Tuning a minibinder against CheD

The surface this binder covers is a mix of strands and loops on CheD, a probable chemoreceptor glutamine deamidase from Desulfitobacterium hafniense. It includes a long loop rich in phenylalanine and proline, against which the 70-residue minibinder lays its second and third helices.

Target sequence: MSNVISVGMADLKTTKAPNILMTAGLGSCIGICVHDPIQKVGGMAHIMLPTAGSAPGGNPAKYADTAMDLLVTEILRLGASKSRLRAKMAGGAQMFSFPGKPPVLKIGDRNAEQVIVELKRLGIPLLVSDVGGSFGRTIHFDVGTGDLKVRTINHGEKVI

Starting binder: PPPDLTDEELERRIREIVDRNAPDYSEKTKARYRRVIREGRKNFGVGDDLSPRRQQLLLAEIELKDFLAQ

Structures and outcomes here are computed rather than measured, with each substitution's effect inferred from how a model rates the predicted interface. Every variant alters the current lead, the best binder so far.

1. What does G45D do in the loop between helices 2 and 3, where the binder's Gly45 has no lasting contact with CheD? Result: predicted binding is improved, and this variant becomes the current lead. Asp45 hydrogen-bonds to target Thr138 and forms a salt bridge with target Arg151, so the gain probably comes from giving this polar, positive patch an acidic partner.

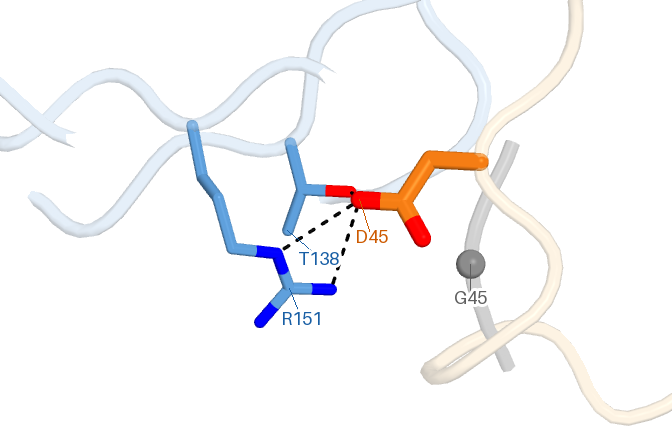
G45D beside target Thr138 and Arg151, with the old residue in gray, the new one in orange and target residues in blue. Here and below, any dashes link polar atoms that lie close in one sampled model; only those that persist from model to model count as bonds in the text.

2. The binder's Asp45 now engages target Thr138 and Arg151, so what if D45E lengthens it? Result: predicted binding is essentially unchanged, and Asp45 stays. Glu45 keeps both interactions and also touches target Ile153, suggesting that the acidic group matters more than its reach.

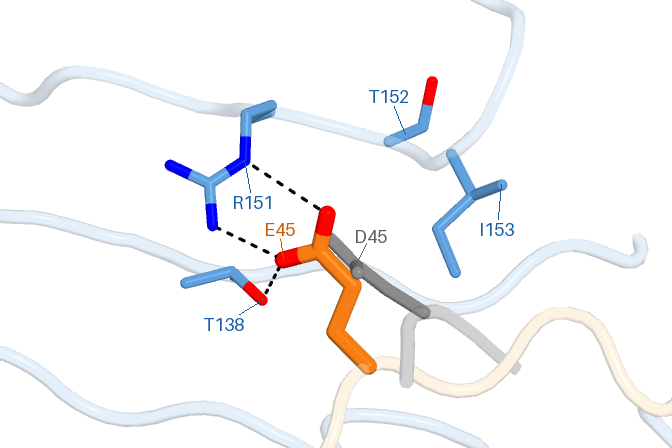
D45E with target Thr138, Arg151, Thr152 and Ile153.

3. In helix 3, the binder's Gln55 touches target Met9 and Gly25 and hydrogen-bonds to the backbone of target Ala24, while binder Leu64 meets target Phe98. How do Q55Y and L64V fare together? Result: the pair leaves predicted binding about the same and is not kept. Tyr55 preserves those contacts and adds a bond to the Gly25 backbone, and Val64 still reaches Phe98. Each seems to do its predecessor's job.

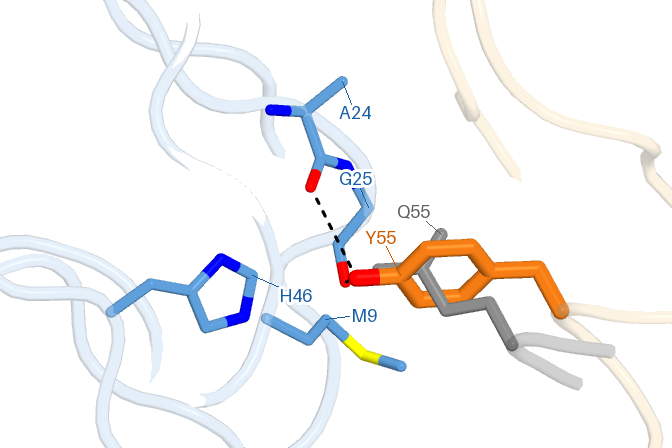
Q55Y with target Met9, Ala24, Gly25 and His46.

4. Binder loop residues Asp45 and Asp48 both contact target Thr138 and pair with target Arg151. What follows from D45Y with D48A? Result: predicted binding is probably reduced, and the current lead stands. Tyr45 lies along target Arg151, Thr152 and Ile153, hydrogen-bonding to their backbone, and Ala48 touches target Ala24. These contacts may not make up for the lost salt bridges.

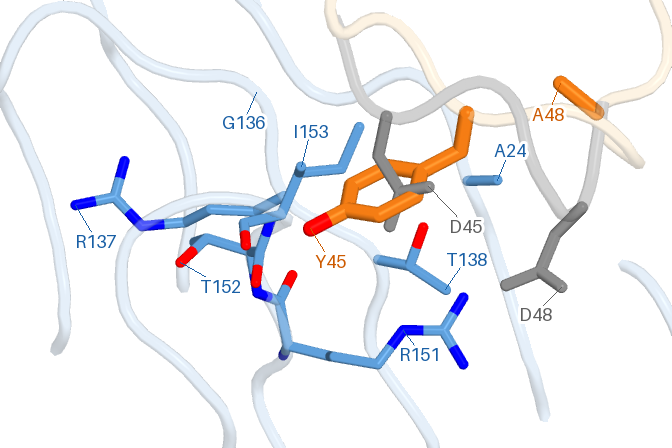
D45Y and D48A with target Ala24, Thr138, Arg151 and nearby residues.

5. The binder's Ala60, in helix 3, rests against target Phe96. What is the effect of A60Y? Result: predicted binding is greatly reduced, so alanine stays. The model cannot place this binder reliably, leaving no contacts to interpret. A plausible reason is that tyrosine's ring does not fit where a methyl group sits.

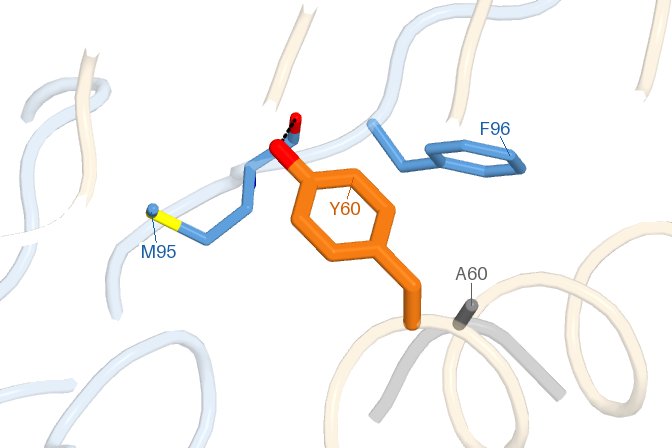
A60Y with target Met95 and Phe96.

6. Does L59V make a difference in helix 3, where the binder's Leu59 leans on target Met9? Result: there is no real change in predicted binding, and Leu59 remains. Val59 touches target Met95 and Phe96 instead, apparently an even trade of hydrophobic contacts.

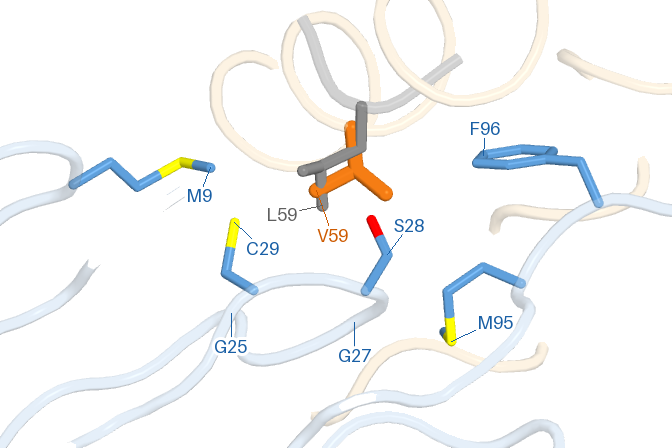
L59V with target Met9, Cys29, Met95, Phe96 and nearby residues.

7. The binder's loop residue Asp49 only grazes target Ala24, and its Leu58 in helix 3 touches target Met9. What happens with D49E and L58A? Result: predicted binding is improved, and both substitutions join the current lead. Glu49 settles against target Ala24 and Gly25, and Ala58 still meets Met9, although binder Asp45 loses its salt bridge. Longer reach at 49 or less bulk at 58 could help, but the variant does not separate them.

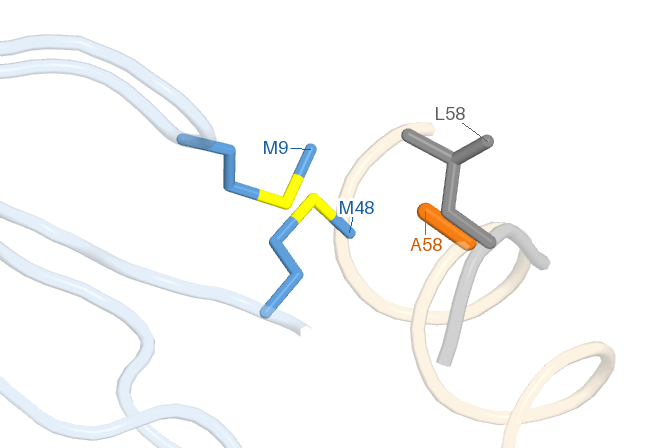
L58A with target Met9 and Met48.

8. What about Q55H, given that the binder's Gln55 contacts target Met9 and bonds to the backbone of target Ala24? Result: predicted binding is effectively unchanged, and Gln55 is retained. His55 keeps the Met9 contact and bonds to the backbone of target Gly25 instead, which appears to serve equally well.

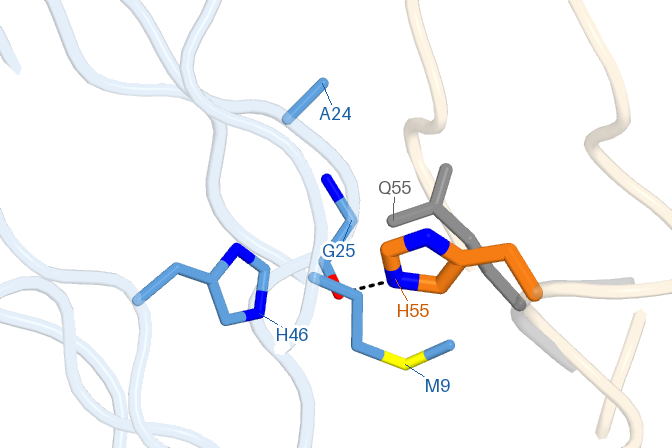
Q55H with target Met9, Ala24, Gly25 and His46.

9. The binder's Asp48 bonds to target Thr138 and Arg151, and its Gln55 meets target Met9 and Ala24. How does D48P behave alongside Q55H? Result: with predicted binding about the same, neither is adopted. Pro48 touches target Met22, and His55 again bonds to target Gly25. The salt bridge from position 48 seems dispensable in this setting.

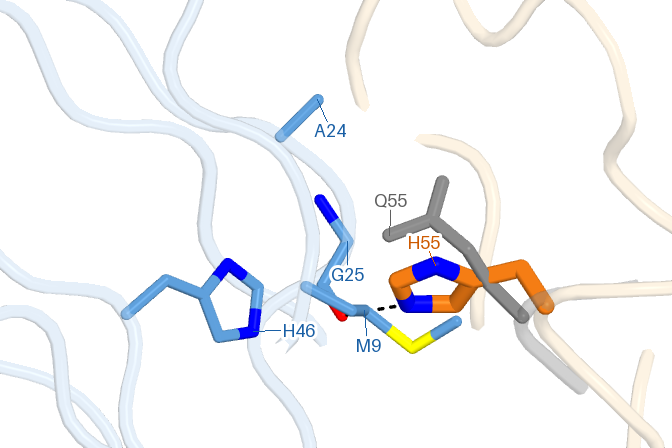
Q55H, from the variant with D48P, beside target Met9, Ala24, Gly25 and His46.

10. In helix 3, the binder's Arg54 brushes target Met9, while its Gln55 holds Met9 and the target's Ala24 backbone. What do R54E and Q55S do? Result: predicted binding is sharply reduced, and the pair is dropped. Glu54 makes no persistent contact, and Ser55 hardly reaches Met9. Serine may be too short to bond to the target backbone, though the charge reversal could also contribute.

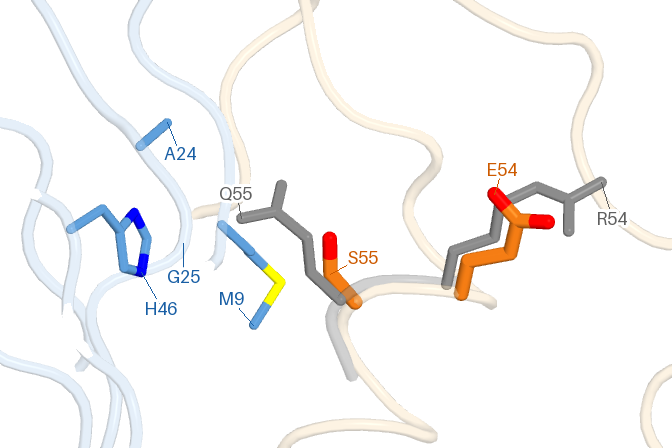
R54E and Q55S with target Met9, Ala24, Gly25 and His46.

11. The binder's Gly40 in helix 2 lightly touches target Met95 and Phe96, and its terminal Gln70 lies on target Pro103. How does the complex respond to G40I and Q70Y? Result: a large reduction in predicted binding leaves the current lead in place. Ile40 presses on Met95 and Phe96, Tyr70 moves to target Ile107 and Arg110, and the binder shifts, losing contacts with target Ser97 and Pro99. Bulk at 40 may push helix 2 aside, but neither substitution is tested alone.

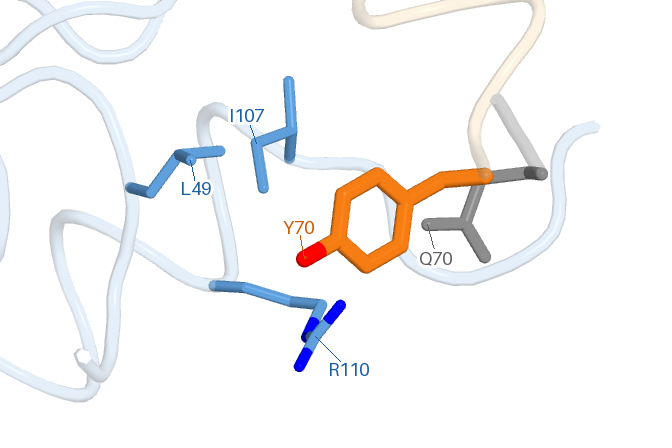
Q70Y with target Leu49, Ile107 and Arg110, the old binder overlaid on the new pose.

12. The binder's Leu59 now only skims target Gly25, Gly27, Ser28, Cys29 and Phe96. What if L59Q makes it polar? Result: predicted binding is about unchanged, so leucine stays. Gln59 hydrogen-bonds to the backbone of Gly25, Gly27 and Ser28 and touches Cys29. Those bonds may merely repay the cost of taking an amide out of water.

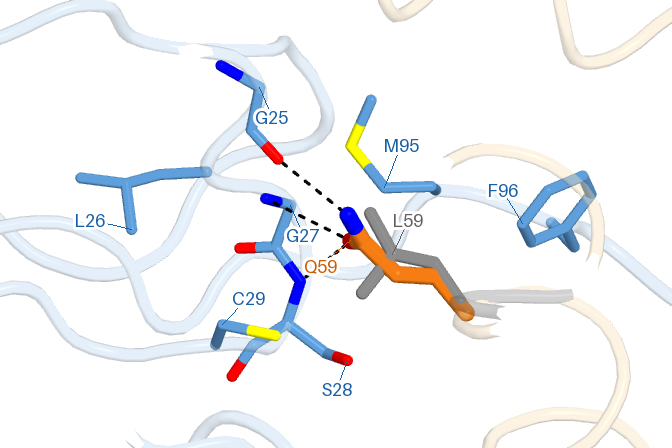
L59Q with target Gly25 through Cys29, Met95 and Phe96.

13. The binder's Arg32 in helix 2 lies against target Pro99, and its Gln55 against target Met9 and Ala24. What comes of R32E with Q55H? Result: the variant shows no clear change in predicted binding and is set aside. Glu32 still touches Pro99, and His55 bonds to target Gly25. The proline contact probably depends on the side chain's carbons more than its charge.

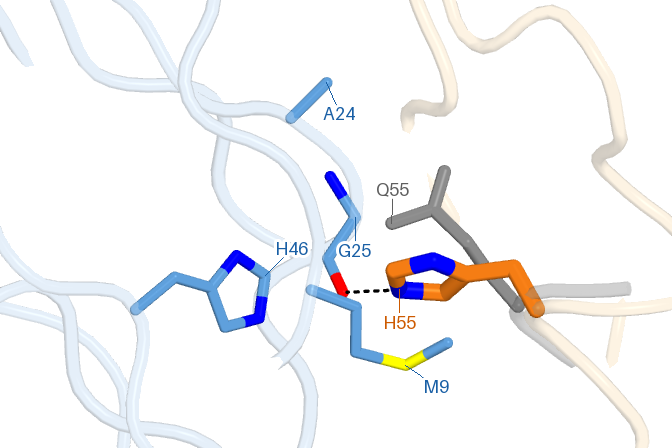
Q55H, from the variant with R32E, beside target Met9, Ala24, Gly25 and His46.

14. In helix 3, the binder's Phe67 spans target Phe98, Pro99, Gly100 and Pro102, and binder Arg32 also meets Pro99. What do R32Q and F67V bring? Result: predicted binding is reduced, and neither is kept. Gln32 retains Pro99, while Val67 reaches only target Phe98 and Pro103. Since position 32 tolerates glutamate, losing the aromatic ring is the likelier cause, though it is not isolated.

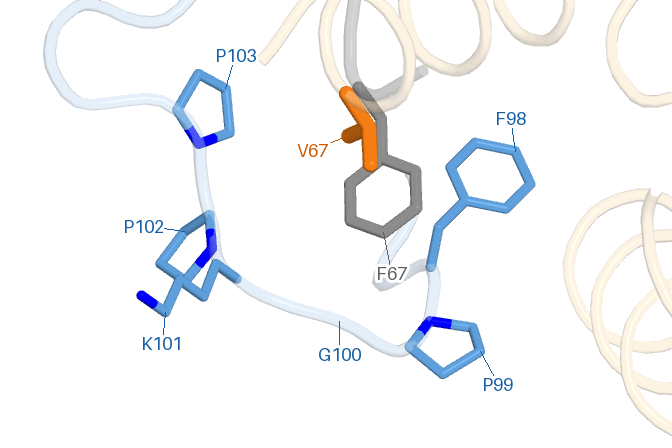
F67V with the target loop from Phe98 to Pro103.

15. The binder's Asn43 in helix 2 shares a backbone hydrogen bond with target Gly136, and its Gln55 engages target Met9 and Ala24. How do N43G and Q55V compare? Result: they reduce predicted binding and are discarded. Gly43 just brushes target Ile153, and Val55 touches only target Gly25. Glycine may loosen the helix, and valine's side chain cannot hydrogen-bond, so either could be responsible.

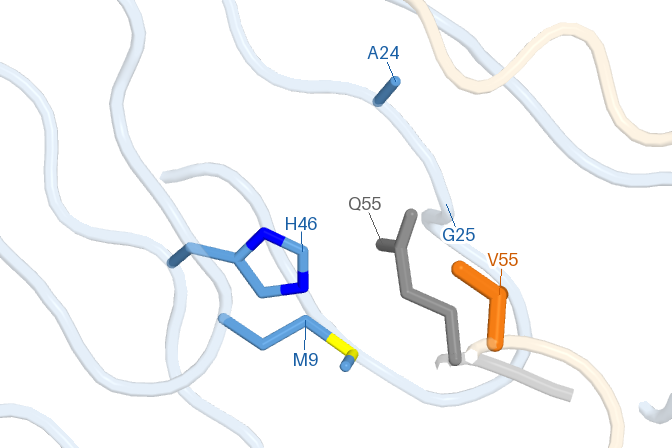
Q55V with target Met9, Ala24, Gly25 and His46.

16. The binder's loop residue Val46 sits against target Gly136, Arg137, Arg151 and Thr152. What does V46S change? Result: predicted binding is slightly improved, making this the current lead. Ser46 has no stable target contact, but binder Asp45 regains its salt bridge to Arg151 and binder Phe44 returns to target Phe96. The smaller residue may let the loop settle, although these contacts also return in variant 13 without a gain, so they do not fully explain it.

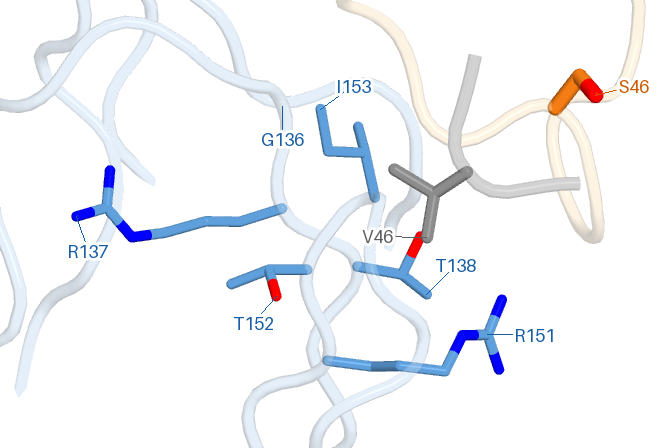
V46S with target Gly136 through Thr138 and Arg151 through Ile153.

The best design carries G45D, V46S, D49E and L58A. Its predicted binding is greatly improved over the start, and its interface is modelled with confidence.

Final binder: PPPDLTDEELERRIREIVDRNAPDYSEKTKARYRRVIREGRKNFDSGDELSPRRQQLALAEIELKDFLAQ

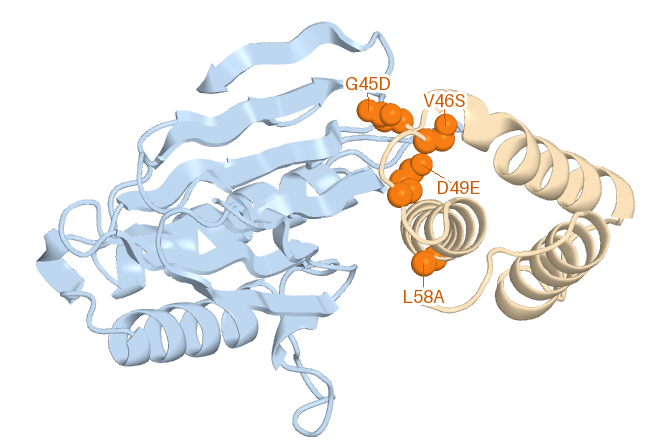
The final complex, with CheD in pale blue, the binder in pale orange and the substituted side chains as orange spheres.

So what does CheD want from a binder? The predictions favor a close hydrophobic fit around the target loop from Met95 to Pro103, supplied by binder Tyr33, Val36, Ile37, Phe44, Ala60, Leu64 and an aromatic Phe67. Nearby, binder Glu63 bonds to that loop's backbone and binder Asp66 pairs with target Arg110, though no variant tests either.

In the binder's loop, the predictions favor an acid at 45 facing target Arg151 and, slightly, serine over valine at 46. Binder Glu49 and Ala58 are favored as a pair. Position 55 suits a side chain that can hydrogen-bond to the target backbone at Ala24 or Gly25, as glutamine, histidine and tyrosine do, while positions 32 and 59 are more forgiving.

The predictions argue most directly against bulk at binder position 60. Paired substitutions also warn against enlarging 40 and 70 together, removing the acids at both 45 and 48, or shortening 55 or 67. Extra contacts alone are no assurance of better predicted binding.